# Nanobody variants against a YqcC-like domain-containing protein

Target, a YqcC-like domain-containing protein from Gammaproteobacteria: MVAVLISQPVPTMTSPQNSQALAQAADCVLAVEQAMRDGGLWHTDVPTPAAMASRTPFCADTLAFTEWLQFIFVPRMRELIETGGPLPSASGIAVMAEAKLTGNSSAENLVIEVLAAFDRLVEREAG

Starting nanobody, numbered sequentially along the chain: QVQLVESGGGLVQAGDSLRLSCAASGRTSKILAMAWFRQAPGKEREFVAAIFALFDGPYYADSVRGRFTISKDNAKNTVNLRMNSLKSEDTAIYYCAARTHFVDYPLEDESLYDYWGQGTQVTVSS

A model of the two together, with the target as the first chain:
Amino acid sequence: MVAVLISQPVPTMTSPQNSQALAQAADCVLAVEQAMRDGGLWHTDVPTPAAMASRTPFCADTLAFTEWLQFIFVPRMRELIETGGPLPSASGIAVMAEAKLTGNSSAENLVIEVLAAFDRLVEREAG
Amino acid sequence: QVQLVESGGGLVQAGDSLRLSCAASGRTSKILAMAWFRQAPGKEREFVAAIFALFDGPYYADSVRGRFTISKDNAKNTVNLRMNSLKSEDTAIYYCAARTHFVDYPLEDESLYDYWGQGTQVTVSS
Repeated sequence: MVAVLISQPVPTMTSPQNSQALAQAADCVLAVEQAMRDGGLWHTDVPTPAAMASRTPFCADTLAFTEWLQFIFVPRMRELIETGGPLPSASGIAVMAEAKLTGNSSAENLVIEVLAAFDRLVEREAG
Repeated sequence: QVQLVESGGGLVQAGDSLRLSCAASGRTSKILAMAWFRQAPGKEREFVAAIFALFDGPYYADSVRGRFTISKDNAKNTVNLRMNSLKSEDTAIYYCAARTHFVDYPLEDESLYDYWGQGTQVTVSS
């Protein structure tokens, strides 16, 4: 008992449905944030609550796609991963990223690639 | 490639509750959002509620907010609409719809939903 508490964290009472998939999702989320910070895509201003409550997918009528990633996708995925899932049943984020991120920077391209990997992970786990 | 089947409609009294279900089958991993629409006699079809596969939502039309609840059953690929405090104005055919494409348009735009169920009748007598 003491050795376990010293050498390992106390697990939460949540049973992850697929700990490997959650770890892969966490890697994707971290890579998105890192790419955005490194590439100058991370915003300093917080959107209004009204903007974040849009009825349009990805808040496309009120948020830039990078705002949606930063203020909705990243925090909610972190919470989901911390609580042990489940992962979303579908995603489609990479298609939106390709449509919205048209600057051809290395940061934008990396975000698109990471989100494509996230979409494949979600489709694999849903099927 | 996606099939949607509604169930749970019926005749109820004003003030009652009713639960609609929409079972999705086929290539359900491509579904990005599911919604309920309704069409009352002599009226255009109108948006009721939607839920996205991702974290956005749920979303409700103003006329049902606080009375209706949309939810997803992960285990059964079903989306449910629990309708409380029903009014005669809620009498309609209720349609389940699914969106498999991302577009920069509001949830209320029925033209953007690729797949539709056959509808289930809800009749609220007073």

All structures and outcomes here were computed, and none was confirmed by experiment.

Variant 1. Binder tyrosine 105, in CDR3, was changed to glutamine; its original contacts were uncertain because the starting nanobody had no reliable placement. Predicted affinity rose, and this variant became the parent. Gln105 only grazed target Thr56 and Pro57, too little to explain the gain.

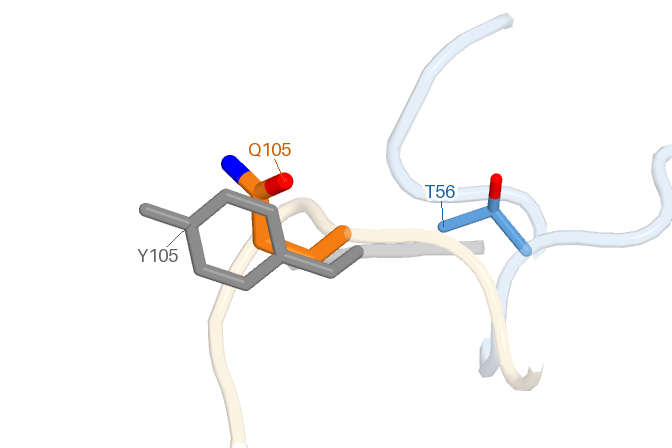
Tyrosine 105 (old side chain, gray) to glutamine (new, orange), with target Thr56 (blue). Only one of the repeated predictions is pictured each time, with dashes for its possible hydrogen bonds; only those that persist from model to model count as bonds in the text.

Variant 2. CDR1 serine 29, which lay against target Glu123 and hydrogen-bonded to it, was changed to glutamine. Predicted affinity held about level, so the parent stayed. Gln29 brushed target Ser89, Ala90 and Ala126 instead, suggesting that the hydrogen bond was dispensable.

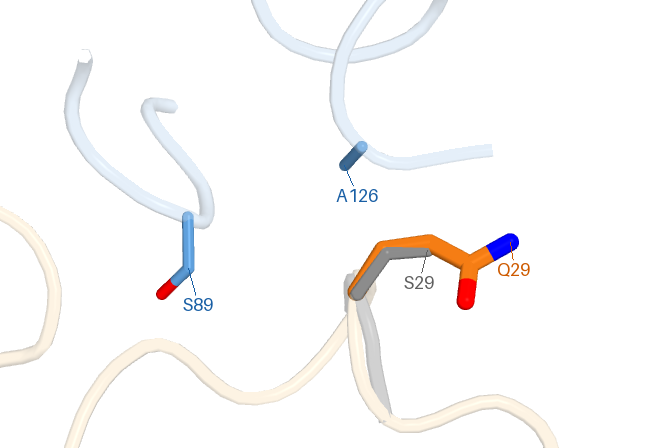
Serine 29 to glutamine, with target Ser89 and Ala126 and the old binder overlaid on the new pose.

Variant 3. Phenylalanine 52 to methionine and phenylalanine 55 to tryptophan in CDR2 were combined with leucine 107 to alanine in CDR3. On the target, Phe52 had touched Pro57 and Phe58, Phe55 had touched Phe73 and Arg76, and Leu107 had touched Pro57. The variant underperformed in silico and was dropped. It could not be placed reliably, perhaps because hydrophobic packing was disturbed, but no single change could be blamed.

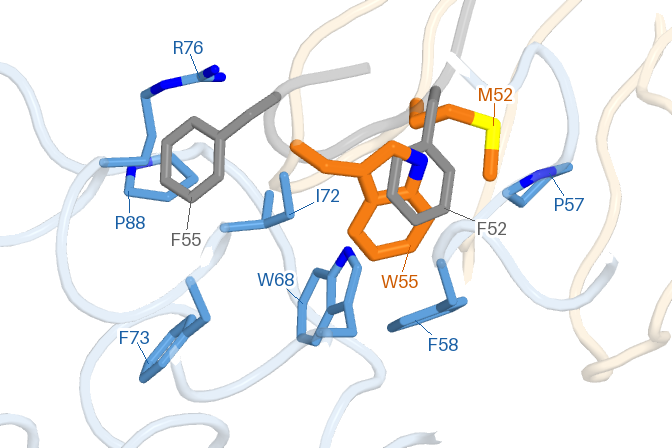
Phenylalanine 55 to tryptophan and phenylalanine 52 to methionine, with target Pro57, Phe58, Phe73 and Arg76.

Variant 4. CDR2 aspartate 56, which had no consistent target contact, was changed to phenylalanine. Predicted affinity fell, and the parent was retained. The binding pose became uncertain, for reasons the contacts did not reveal.

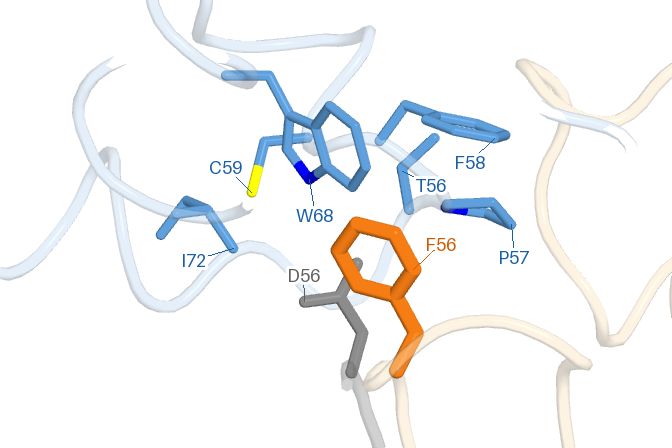
Aspartate 56 to phenylalanine, with target Pro57, Phe58, Trp68 and Ile72.

Variant 5. CDR3 phenylalanine 102, in faint contact with target Met96, was changed to valine. This variant outperformed the parent in silico and replaced it. Val102 nestled against target Phe58, Gly92, Val95 and Met96, and binder Tyr60 gained a backbone hydrogen bond to target Arg55. A compact, branched side chain probably fitted this hydrophobic patch better than a ring.

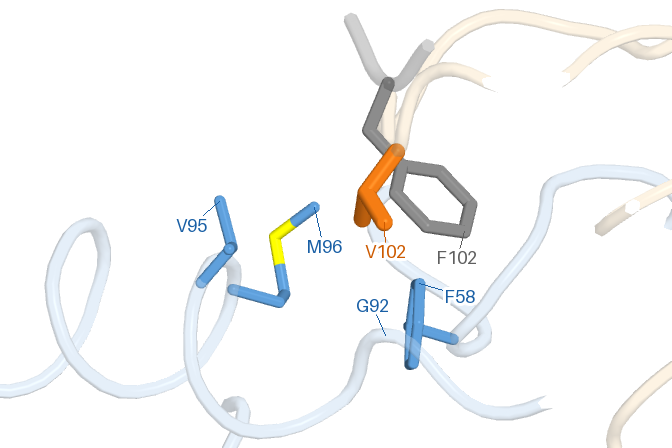
Phenylalanine 102 to valine, with target Phe58, Gly92, Val95 and Met96 and the old binder overlaid on the new pose.

Variant 6. Phenylalanine 55 to aspartate in CDR2 came with arginine 99 to methionine and proline 106 to alanine in CDR3. Phe55 had rested on target Phe73, Arg76, Met77 and Pro88; Arg99 had grazed target Pro57, and Pro106 target Arg55, Thr56 and Pro57. Predicted affinity fell sharply, and the changes were discarded. No dependable pose remained. Putting a charge into a largely hydrophobic patch was a plausible cause, though that change was not tested alone.

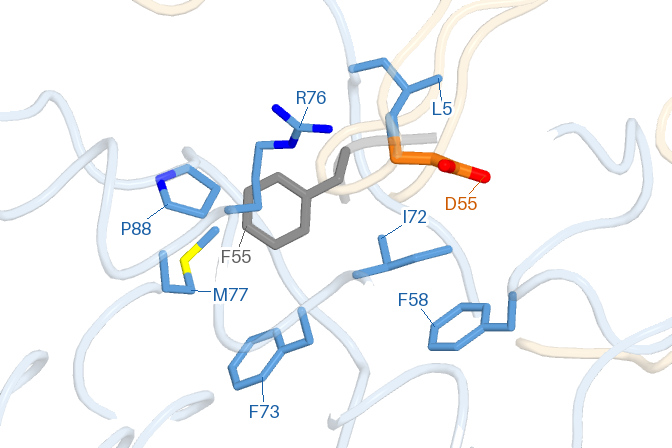
Phenylalanine 55 to aspartate, with target Phe73, Arg76, Met77 and Pro88.

Variant 7. CDR2 alanine 53, which sat against target Ala90, was changed to methionine. The result underperformed in silico and was not kept. Met53 only skimmed target Ser89 and Ala90. Binder Asn74 gained contact with Ser89, but binder Lys72 lost its hydrogen bond there, and binder Leu32 and Asp104 lost their packing against target Ser91 and Met96, respectively. The longer side chain may have shifted this parent's pose.

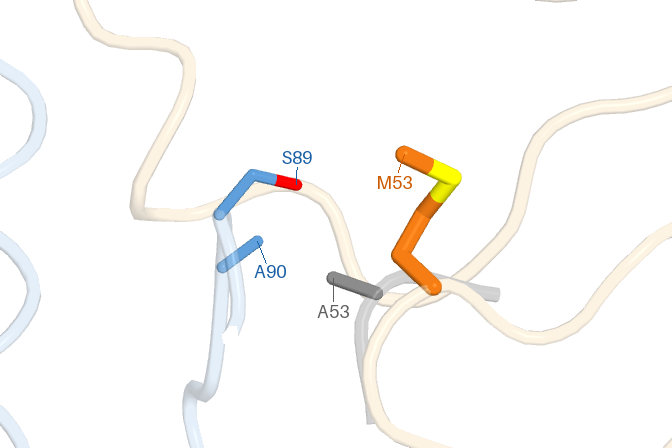
Alanine 53 to methionine, with target Ser89 and Ala90.

Variant 8. CDR2 tyrosine 59, which lay against target Arg55, was changed to leucine. Predicted affinity fell, so tyrosine stayed. Leu59 still met Arg55, but binder Tyr60 lost its backbone hydrogen bond to that residue. A flat aromatic ring may position the arginine better than leucine does.

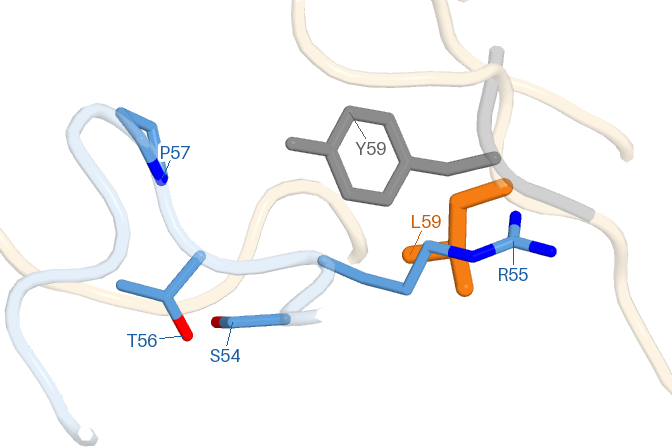
Tyrosine 59 to leucine, with target Ser54, Arg55, Thr56 and Pro57.

Variant 9. CDR2 glycine 57, which had no stable partner on the target, was changed to aspartate. Predicted affinity rose, making this the new parent. Asp57 formed a salt bridge with target Arg76, and binder Asp104 gained packing against target Lys100. The added charge pair likely accounted for the improvement.

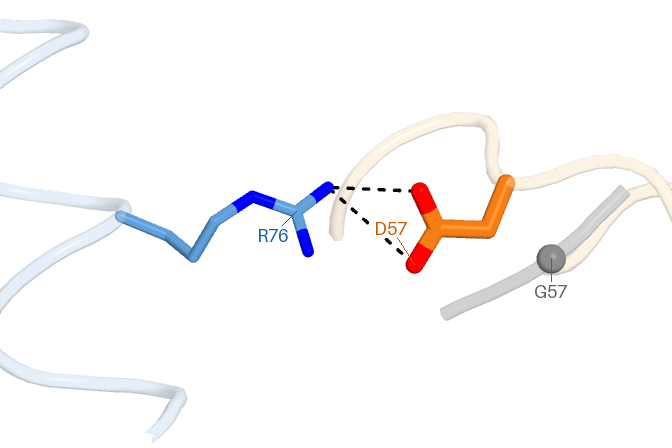
Glycine 57 to aspartate, with target Arg76.

Variant 10. CDR1 leucine 32, which covered target Ala90, Ser91 and Gly92, was changed to isoleucine. The variant roughly matched the parent in silico and was set aside. Ile32 kept only a light touch on Ser91, so close packing here seemed not to be critical.

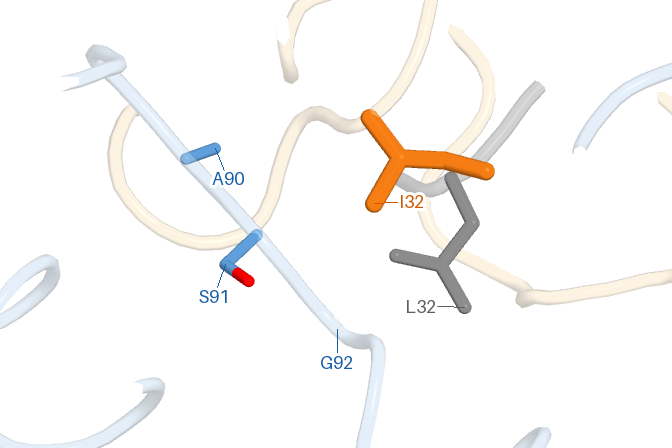
Leucine 32 to isoleucine, with target Ala90, Ser91 and Gly92.

Variant 11. Binder tyrosine 59, still against target Arg55, was changed to phenylalanine. Predicted affinity hardly moved, and the parent stood. Phe59 kept the contact, although binder Asp104 lost its packing against target Lys100. The tyrosine hydroxyl appeared unnecessary.

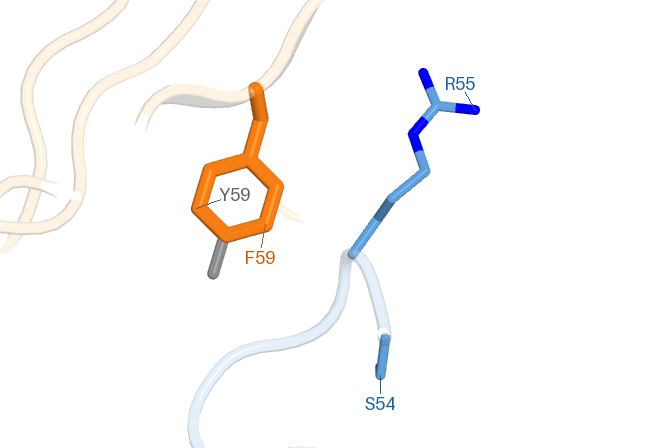
Tyrosine 59 to phenylalanine, with target Ser54 and Arg55.

Variant 12. Binder alanine 53, against target Ala90, was again changed to methionine, now in a parent carrying Asp57. Predicted affinity was essentially unchanged, and alanine was retained. Met53 held the Ala90 contact. The Asp57 salt bridge may have steadied the pose enough to tolerate the bulk.

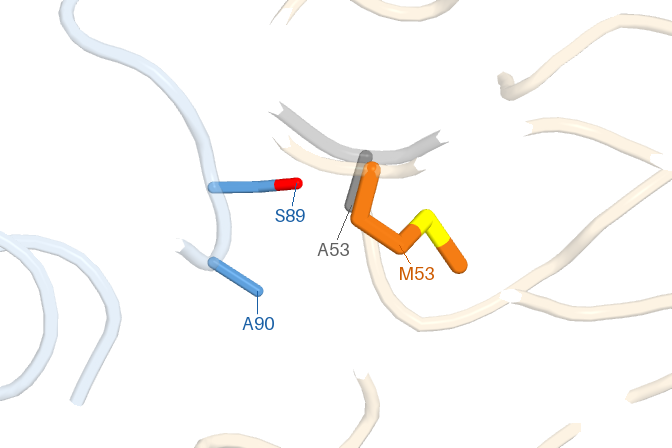
Alanine 53 to methionine, with target Ser89 and Ala90.

Variant 13. CDR3 valine 102, then touching target Phe58, Gly92 and Met96, was changed to isoleucine. The two performed about equally in silico, so valine stayed. Ile102 met target Phe58, Gly92 and Val95, suggesting that the patch accepted either branched side chain.

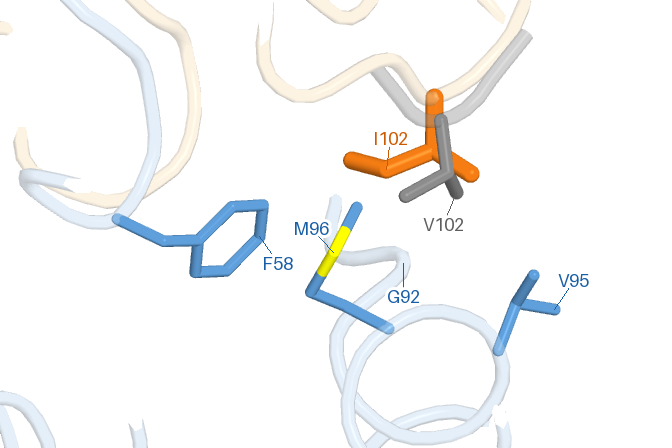
Valine 102 to isoleucine, with target Phe58, Gly92, Val95 and Met96.

Variant 14. Binder tyrosine 59, resting on target Arg55, was changed to tryptophan. Predicted affinity stayed similar, and the change was not adopted. Trp59 reached target Ser54 as well as Arg55, consistent with aromatic character mattering more than ring size.

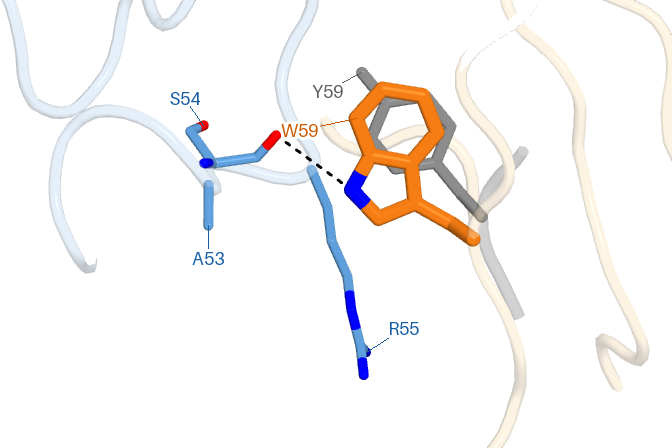
Tyrosine 59 to tryptophan, with target Ala53, Ser54 and Arg55.

Variant 15. Serine 29 to threonine in CDR1 accompanied valine 103 to threonine and glutamine 105 to asparagine in CDR3. The old contacts were all light: Ser29 with target Ser89, Ala90, Glu123 and Ala126, Val103 with target Pro57 and Met96, and Gln105 with target Thr56 and Pro57. The combination outperformed the parent in silico and was carried forward. Thr29 settled against target Ala126, Thr103 brushed target Pro57, Phe58 and Met96, and Asn105 grazed Pro57. Binder Asp104 lost its packing against target Lys100. The firmer contact at Thr29 may have helped, but its contribution was not isolated.

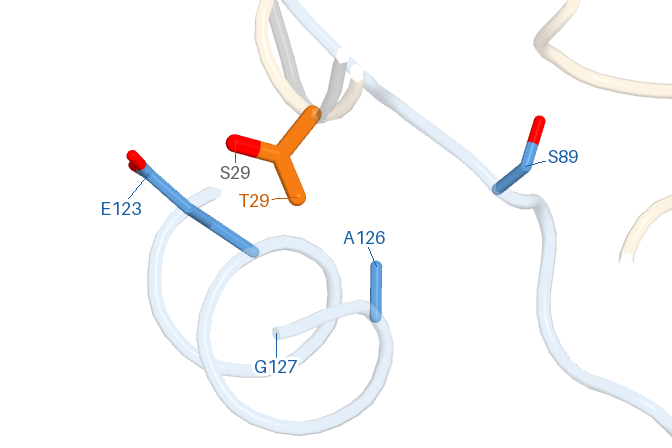
Serine 29 to threonine, with target Ser89, Glu123, Ala126 and Gly127.

Variant 16. In this parent, binder tyrosine 59, again on target Arg55, was changed to phenylalanine. Predicted affinity remained about level, and tyrosine was kept. Phe59 preserved the contact, once more suggesting that the ring sufficed.

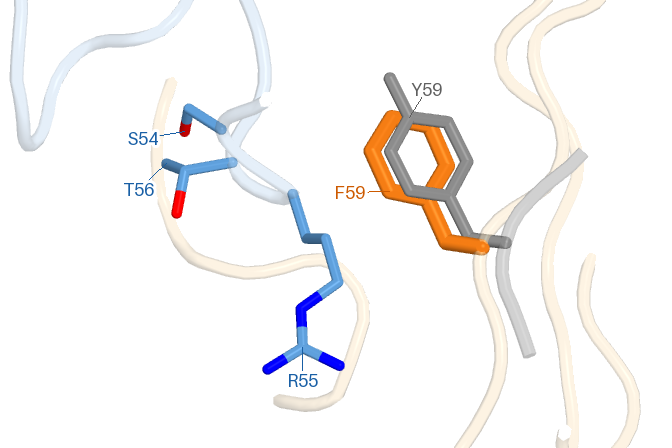
Tyrosine 59 to phenylalanine, with target Ser54, Arg55 and Thr56.

Variant 17. Leucine 32 to isoleucine in CDR1 was joined by arginine 99 to alanine and asparagine 105 to glutamine in CDR3. Leu32 had lain on target Ala90 and Ser91, Arg99 had no persistent contact, and Asn105 had grazed target Pro57. The variant underperformed in silico and was dropped. Ile32 skimmed target Gly92, Ala99 found no regular partner, and Gln105 brushed target Thr56 and Pro57. Binder Val102 gained packing against target Phe58, but binder Thr29 lost its hold on target Ala126, and binder Lys30 its salt bridge with target Glu123. A loosened CDR1 may explain the fall, though the change responsible was unclear.

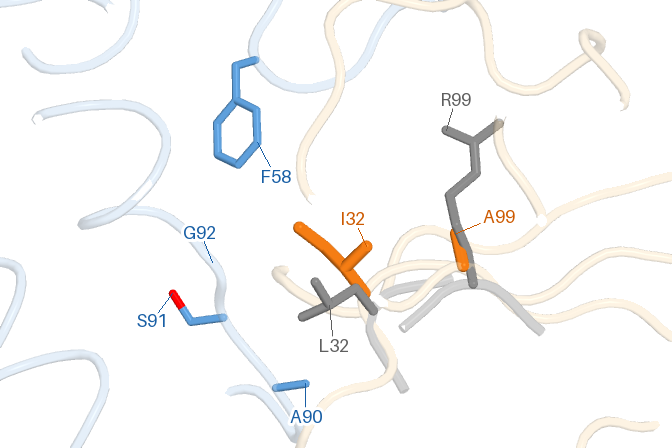
Leucine 32 to isoleucine and arginine 99 to alanine, with target Phe58, Ala90, Ser91 and Gly92.

Variant 15 was the best overall, with a confidently modelled interface and predicted affinity far above that of the start. It carried the new residues Thr29, Asp57, Val102, Thr103 and Asn105.

Final sequence: QVQLVESGGGLVQAGDSLRLSCAASGRTTKILAMAWFRQAPGKEREFVAAIFALFDDPYYADSVRGRFTISKDNAKNTVNLRMNSLKSEDTAIYYCAARTHVTDNPLEDESLYDYWGQGTQVTVSS

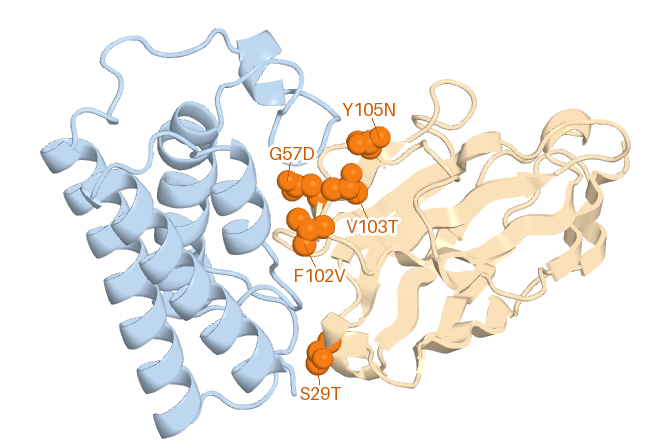
The final complex, with the target pale blue, the binder pale orange and side chains that differ from the start as orange spheres.

The predictions favored a hydrophobic core built from CDR2 and CDR3. Binder Phe52 lay on target Pro57 and Phe58, Leu54 on target Trp68, Pro88 and Ile93, Phe55 on target Phe73, Arg76 and Met77, and Leu107 on target Pro57. Binder position 102 did best with valine or isoleucine against the patch around target Gly92, Val95 and Met96, and position 59 with an aromatic ring against target Arg55.

Around that core, the predictions favored complementary charges, most clearly binder Asp57 opposite target Arg76. The final model also paired binder Lys30, Asp62 and Asp104 with target Glu123, Arg55 and Lys100, respectively, although those positions were never varied and binder Arg65 put a like charge near Arg55. Binder Thr29 and Leu32 covered small target residues, and binder Lys72 hydrogen-bonded to target Ser89. The predictions argued against phenylalanine at binder positions 56 and 102, leucine at 59, and the combined changes that removed Phe55 or loosened CDR1, while methionine at 53 was neutral at best.